Editing a minibinder against a PAS domain-containing protein

We start with a 91-residue minibinder that lays one strand and one helix against its target, a PAS domain-containing protein from Hyphomicrobiales. All the structures and binding effects we discuss are computed predictions, and none is measured.

The target sequence, possibly one domain of the protein: MDSRLMADRHPVLGRLYRLWLARGDGAALPLAENIAGRLADLDDVIVVIRRPAESDETPRIECSGRVVDRIFGVAMTGQPVGRLTPSSDHAENESALVFASGRTLMMEDQVELPGGPARIARLYLPLADSAGEVTAIIVGVAKVA

The starting design: SVRKLYLMSEDGDLLEIEIYEDKEKGKIRLKFKFYPDKKVKEIENTFKKDSANLKKTLYAIIKSAAKEFKELGFSAEEIKELTDVIYSLIQ

Folding the sequences together gives this model.
């Protein structure tokens, strides 16, 4: 089974995943400088988080798309990554896993939002520097029915 | 309620994790599906939700699957981070 088909459960996230794959040239992660802020309409559905300078710092959302802000009812830029899961802390742990592993992560669960609970898909796509270190993550965010 | 997460490497190896909580019985069902190469391997554990021992139980379960995690190329650091993710989803 083609494991990439998991991202296609949500068409927008599927588009994001396929674009990320194309920019990664198969075996290598996309460079953060070549992708963050350069996704046209897909920039609306992502947040970008950067690896913090200190290993004990919580990553912060460097920038956030308009659709993401609308989903959470707040401007997400500058917020800690945990605001993606406001009733729990697992977004911090999910980002740490992706920074440590360089693997993609797809998560779908219920999140408490201002309009009430909703099911949210989060797709974590690692980005690297020229040395191959994961320095940033794009998180694609979509509401599920 | 059921939560699922999917981890995929550049090489296309996949780990699928399913977490089901039975709140009436106070039990967690934790399932790993490992897709190394052409074979799917499933490992399932059901255990009582016990917040005092949750992290210890998770480490024991993950340690019992050490071979499968090693086959997917997980380092000790990655295993620690994964354990923290699963812990945060359950607590």
């Amino acid at each position: 089974m083609d494991s990439r088909l998991m991202a296609d459960r949500h068409p927008v996230l599927g588009r994001l995943y396929r674009l990320w794959l194309a920019r990664g040239d198969g075996a290598a992660l996309p460079l953060a400088e070549n992708i963050a802020g350069r996704l046209a309409d897909l920039d609306d559905v992502i947040v970008v988080i950067r690896r913090p300078a200190e290993s004990d710092e919580t990553p912060r959302i460097e920038c956030s798309g308009r659709v993401v802000d609308r989903i959470f009812g707040v401007a997400m830029t500058g917020q800690p990554v945990g605001r993606l899961t406001p009733s729990s802390d697992h977004a911090e742990n999910e980002s740490a896993l992706v920074f440590a592993s360089g693997r993609t992560l797809m998560m779908e669960d219920q999140v408490e939002l201002p309009g009430g609970p909703a099911r949210i898909a989060r797709l974590y796509l690692p980005l690297a520097d020229s040395a191959g270190e994961v320095t940033a993550i794009i998180v694609g965010v979509a509401k599920v029915a | 309620s059921v939560r699922k997460l999917y981890l995929m490497s550049e090489d296309g190896d996949l780990l699928e994790i399913e977490i089901y909580e039975d709140k009436e019985k106070g039990k967690i069902r934790l399932k790993f599906k490992f897709y190394p190469d052409k074979k799917v391997k499933e490992i399932e554990n059901t255990f009582k939700k016990d917040s005092a021992n949750l992290k210890k139980t998770l480490y024991a379960i993950i340690k019992s699957a050490a071979k499968e995690f090693k086959e997917l190329g997980f380092s000790a650091e990655e295993i620690k981070e994964l354990t923290d993710v699963i812990y945060s989803l359950i607590q």

The binder's first strand pairs with a target strand, Y6 and M8 making backbone hydrogen bonds to target M106 and T104. Binder L5 and L7 rest on a hydrophobic patch formed by target L97, L105 and M107. Alongside, the binder's second helix follows the target helix from H90 to S101. Target R103 meets the ring of binder F74, the charge of binder E78 and the backbone of binder L72 and G73. Each variant edits the best binder so far, which we call the incumbent.

1. We begin with Y to F at position 6, L to E at position 7 and E to D at position 78. The variant underperforms the starting design in silico by a wide margin. No reliable pose emerges, so we have no new contacts to read. A plausible cost is the charge at position 7, where leucine lay against target L97 and L105, but the edits are not separated.

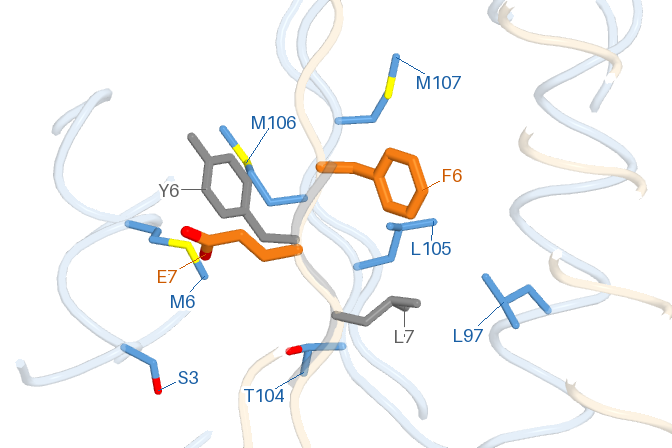
L to E at position 7 and Y to F at position 6, laid onto the earlier pose near target L97, L105 and M106, with old side chains gray, new ones orange and target residues blue. The close-ups each come from a single predicted structure, whose polar contacts are dashed; the text goes by what most predictions agree on, which may be fewer bonds.

2. Next come L to V at position 14, F to H at position 74 and L to K at position 82. In silico, this roughly matches the incumbent, which stays. The pose shifts: positions 74 and 82 let go of target R103 and L97, and binder L7 leaves its patch. Meanwhile binder V14 reaches target L5, binder R3 forms a salt bridge with target E94, and binder K4 pairs with the backbone of target E108. Gains may offset losses.

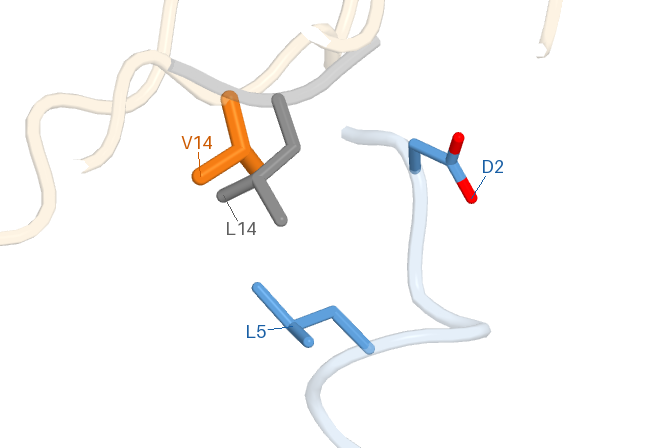
L to V at position 14 near target D2 and L5, with the old binder laid onto the new pose.

3. Now take L to V at position 5, L to K at position 14 and L to F at position 89. This combination underperforms in silico. The shorter valine keeps target M107 but loses L105, and the lysine finds no lasting partner. Binder F89 adds contact with target D109, though a ring beside a carboxylate may be poor compensation for lost hydrophobic packing.

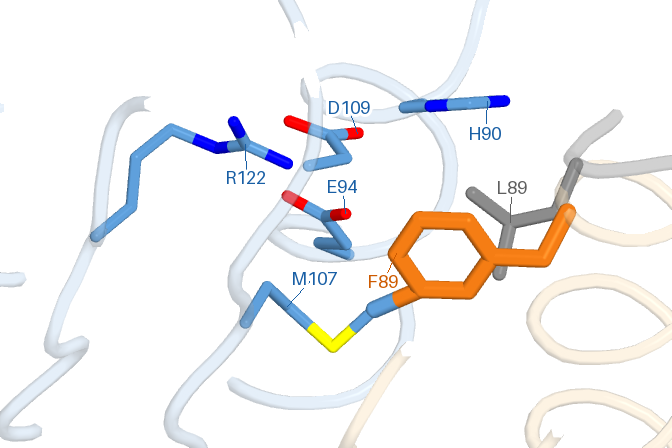
L to F at position 89, with target H90, M107 and D109.

4. With S to Q at position 9, F to E at position 74 and E to L at position 81, the variant underperforms in silico. The leucine touches target A96 and L97, just as glutamate did. Binder E74 fails to engage target R103 despite its opposite charge, and the neighboring backbone bonds to that arginine disappear, suggesting that the ring helps seat this loop.

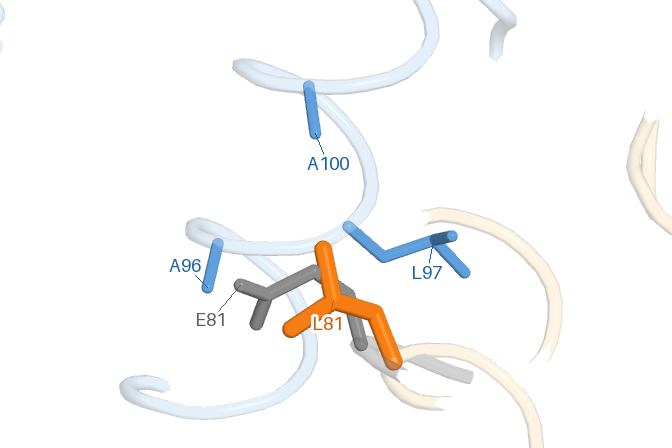
E to L at position 81, with target A96, L97 and A100.

5. Here the edit is V to I at position 2. It outperforms the incumbent in silico by a large margin and is carried forward. Valine only grazed target R119, whereas isoleucine makes a backbone hydrogen bond to it, and binder K4 gains backbone pairing with target E108. Both side chains suit a strand, and the larger may settle this end into longer pairing. The credit belongs to this edit, although no side-chain contact explains it.

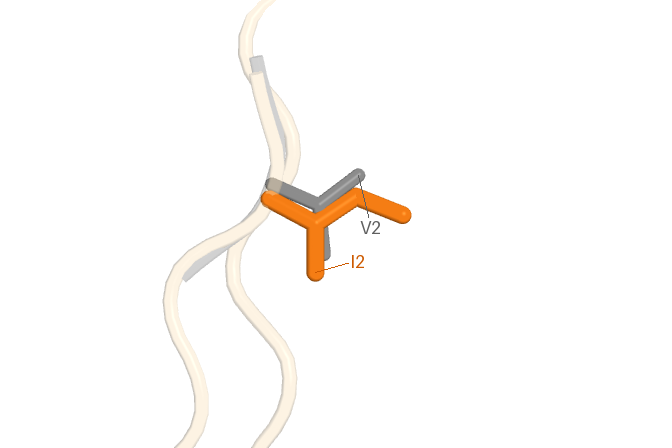
V to I at position 2, with no target residue near enough to draw.

6. We turn to L to F at position 5, Y to W at position 6 and L to G at position 7. The variant heavily underperforms in silico, and its placement on the target is uncertain. The leucines had covered target L97, L105 and M107. Glycine removes a side chain and loosens strands, while larger rings may crowd the interface, so any of these edits could contribute.

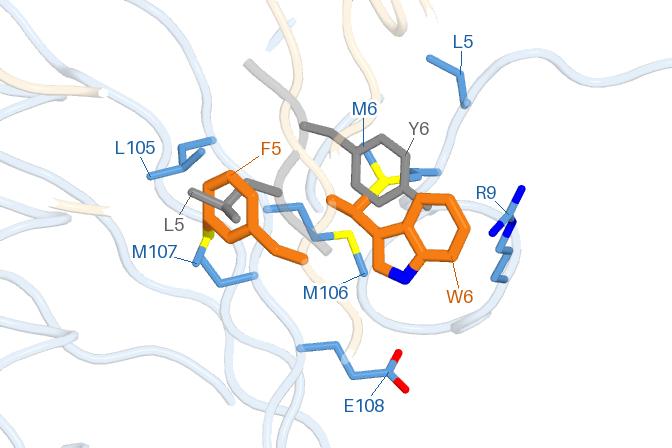
Y to W at position 6 and L to F at position 5, with target L105, M106 and M107.

7. Consider L to Q at position 5, E to L at position 10 and E to V at position 81. Together they underperform in silico, and the binder adopts a different pose. Position 5 trades packing on target L105 and M107 for a backbone bond to target R119. Binder L10 now meets target L105, and binder V81 keeps target L97. Polar glutamine probably suits the hydrophobic patch less well than leucine.

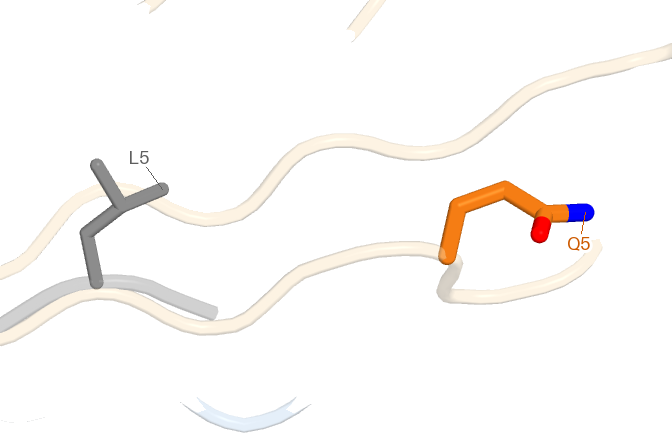
L to Q at position 5, with the old binder laid onto the new pose and no target residue within drawing range.

8. This variant carries L to V at position 5, E to N at position 16 and F to Y at position 74. In silico it underperforms badly. Valine again loses target L105, tyrosine comes away from target R103, and position 16 stays out of contact. As the pose shifts, binder L7 leaves its patch and binder M8 unpairs from target T104, so a poorly seated strand may be the cost.

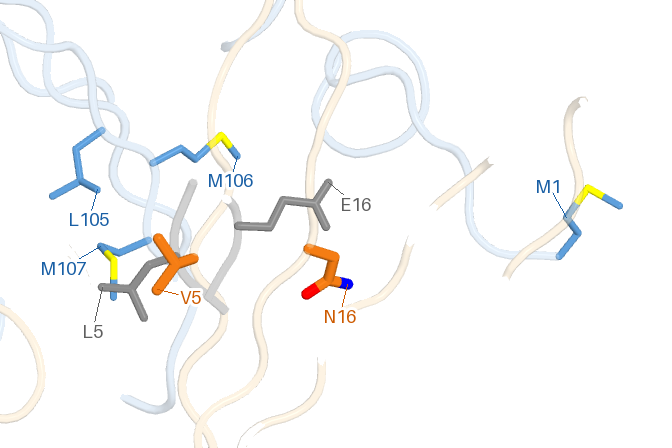
L to V at position 5 and E to N at position 16, with target L105, M106 and M107.

9. Next we have R to S at position 3, K to S at position 4 and S to L at position 88. The result underperforms in silico. Position 4 keeps its backbone pairing and sheds a positive charge near target R9, but position 3 gives up packing on target M107 and D109. Leucine also cannot make the hydrogen bond that binder S88 offered target N93. Those losses may outweigh the relief from repulsion.

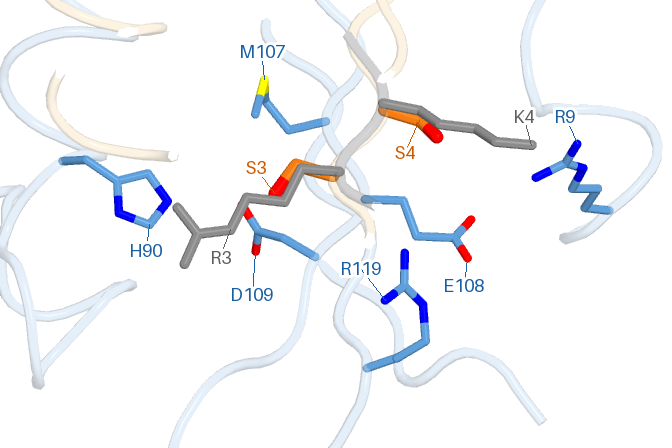
K to S at position 4 and R to S at position 3, with target R9, E108 and D109.

10. Now come M to Q at position 8, E to Y at position 68 and D to N at position 84. The variant outperforms in silico, and all three edits enter the incumbent. Glutamine preserves backbone pairing with target T104, touches target M1 and hydrogen bonds to target Y17. Position 68 remains out of contact, and position 84 still only brushes target N93. The new amide at position 8 is a tempting explanation, but no variant isolates it.

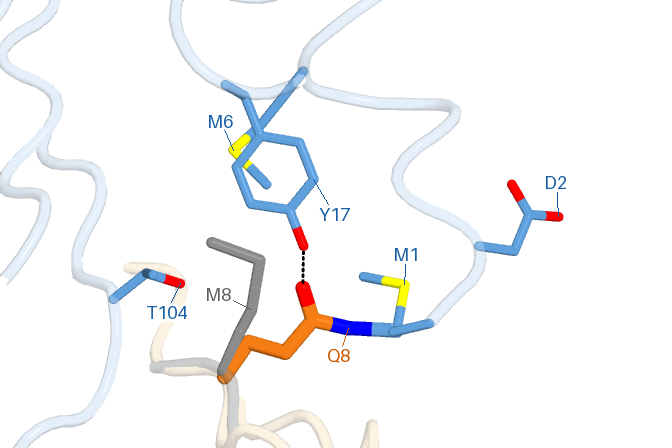
M to Q at position 8, with target M1, Y17 and T104.

11. Take K to R at position 4, Q to N at position 8 and F to H at position 74. These underperform sharply in silico. The arginine gains a salt bridge with target E108 but sits near positive target R9 and R119. The shorter amide loses target Y17. Histidine hydrogen bonds to target R103, while binder L72 loses its bond there. Added polar contacts evidently need not improve predicted binding.

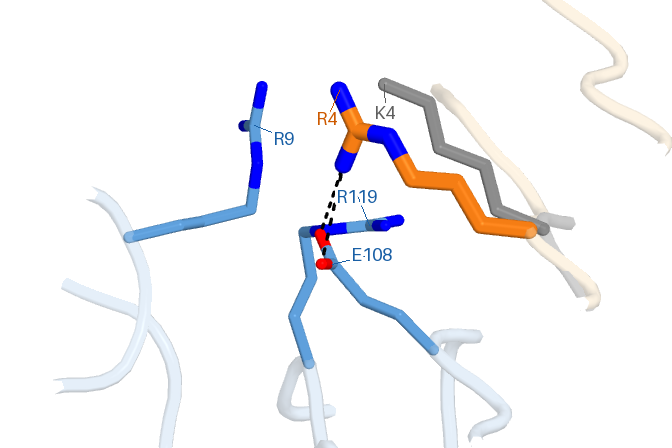
K to R at position 4, with target R9, E108 and R119.

12. With L to M at position 5, Q to G at position 8 and F to Y at position 74, the variant greatly underperforms in silico. Methionine reaches target L105, but glycine gives up target M1 and Y17 and may make the strand too flexible. Tyrosine hydrogen bonds to target R103, yet binder L72 and G73 lose their backbone bonds to it, possibly a poor exchange.

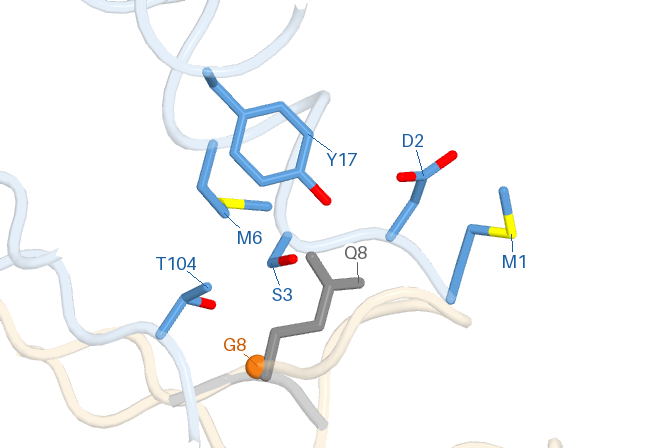
Q to G at position 8, with target M1, Y17 and T104.

13. Here we have Y to M at position 6, F to M at position 74 and E to V at position 81. In silico, the variant underperforms by a long way. Position 6 keeps its backbone bond to target M106 but stops packing against it, and position 74 now only skims target R103. Valine retains target L97. Flexible chains may be poor substitutes for these flat rings.

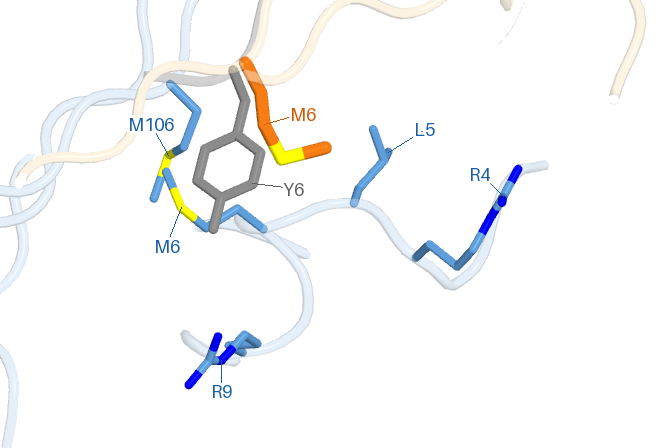
Y to M at position 6, with target L5, M6 and M106.

14. The next edits are G to F at position 12, F to Y at position 74 and E to D at position 78. They strongly underperform in silico. Binder F12 reaches target M1, and tyrosine stays against target R103. Aspartate keeps glutamate's charge but seems too short, losing both the salt bridge to that arginine and the packing on target S101. Binder Q8 also unpairs from target T104.

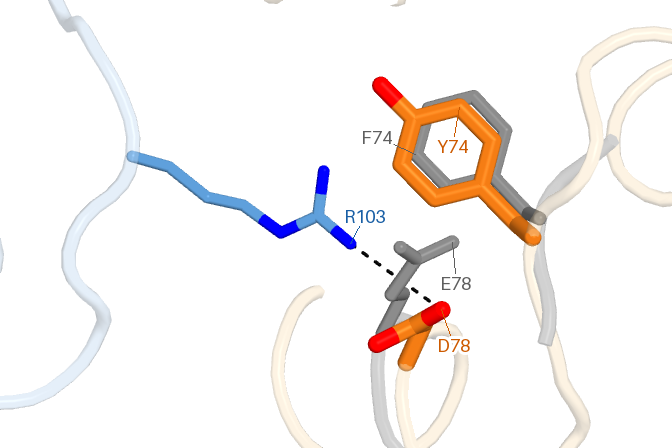
E to D at position 78 and F to Y at position 74 beside target R103, with the old binder laid onto the new pose.

15. Consider S to D at position 9, F to M at position 74 and E to M at position 78. This set underperforms in silico. Aspartate moves against target R103, but position 74 loses its hold there, and binder M78 can pack without supplying a salt bridge. Binder I2 also loses its bond to target R119. Depriving target R103 of both its ring and its charged partner is a likely cost.

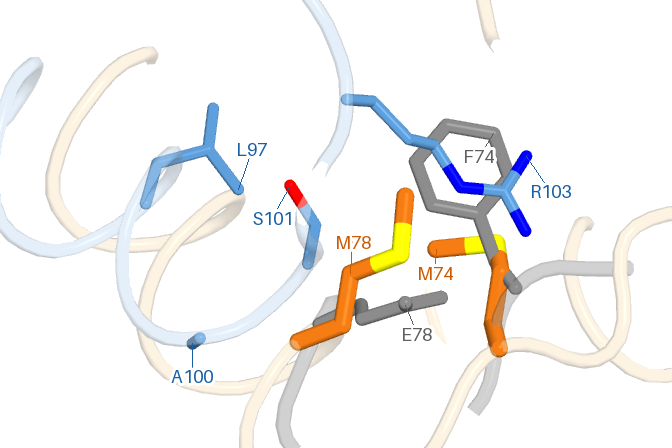
E to M at position 78 and F to M at position 74, with target S101 and R103.

16. We move to I to L at position 2, E to P at position 16 and L to Q at position 89. The variant underperforms severely in silico. Glutamine gains hydrogen bonds to target H90 and D109, but position 2 loses its backbone bond to target R119. Proline has no lasting target contact, though its missing backbone hydrogen may disturb the binder's own sheet.

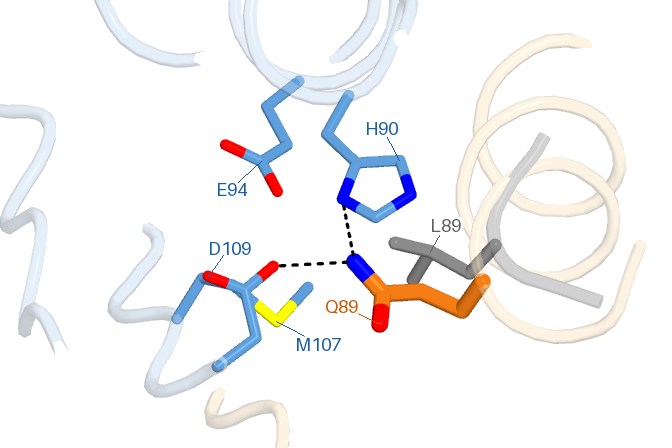
L to Q at position 89, with target H90, M107 and D109.

17. Now take R to H at position 3, S to D at position 9 and E to A at position 81. This variant outperforms in silico and becomes the incumbent. Histidine replaces a salt bridge to target D109 with a hydrogen bond, and alanine still reaches target L97. Binder D9 forms a salt bridge with target R103, this time with binder F74 and E78 intact. That extra charge pairing may help, though the edits share the credit.

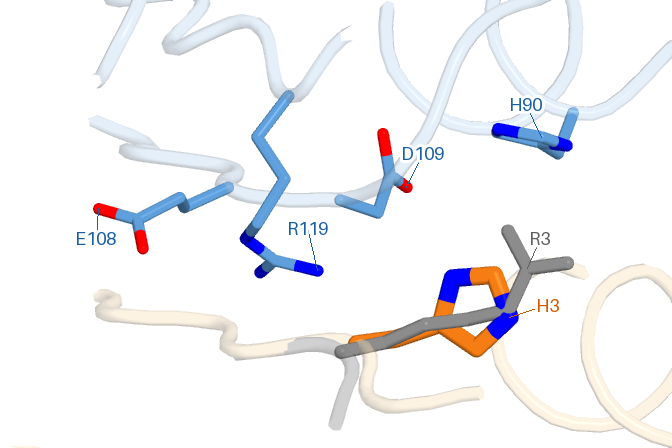
R to H at position 3, with target H90, E108, D109 and R119.

Variant 17 is the best design overall and far outperforms the start in silico, with a confidently predicted interface. It carries I2, H3, Q8, D9, Y68, A81 and N84.

Its sequence: SIHKLYLQDEDGDLLEIEIYEDKEKGKIRLKFKFYPDKKVKEIENTFKKDSANLKKTLYAIIKSAAKYFKELGFSAEEIKALTNVIYSLIQ

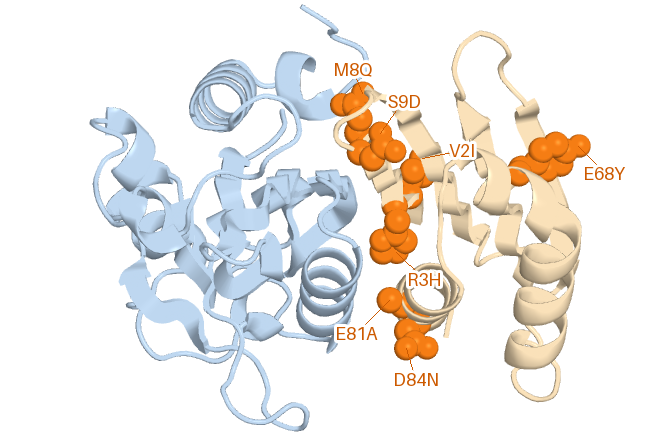
The whole final complex, with the target pale blue, the binder pale orange and side chains that differ from the start as orange spheres.

So what does this target want? The predictions favor a binder strand paired along target T104, M106 and E108, with isoleucine at position 2, the only edit tested alone. They favor leucines at positions 5 and 7 over the hydrophobic patch and tyrosine at position 6 against target M106. Polar side chains fit at positions 3 and 8, though the bond from binder Q8 to target Y17 is absent from the final model.

Around target R103, the favored binder arrangement is phenylalanine at position 74, glutamate at 78 and aspartate at 9, with backbone bonds from positions 72 and 73. Along the target helix, the binder keeps hydrophobic L82, V85 and L89 and a hydrogen-bonding S88, while alanine suffices at position 81.

The predictions lean against glycine or proline edits within the strands, charge at position 7, a smaller or polar residue at 5 and a shorter acid at 78. No variant replacing binder F74 comes out ahead, although one holds level in a shifted pose. All these cautions are inferred from edits made in combination.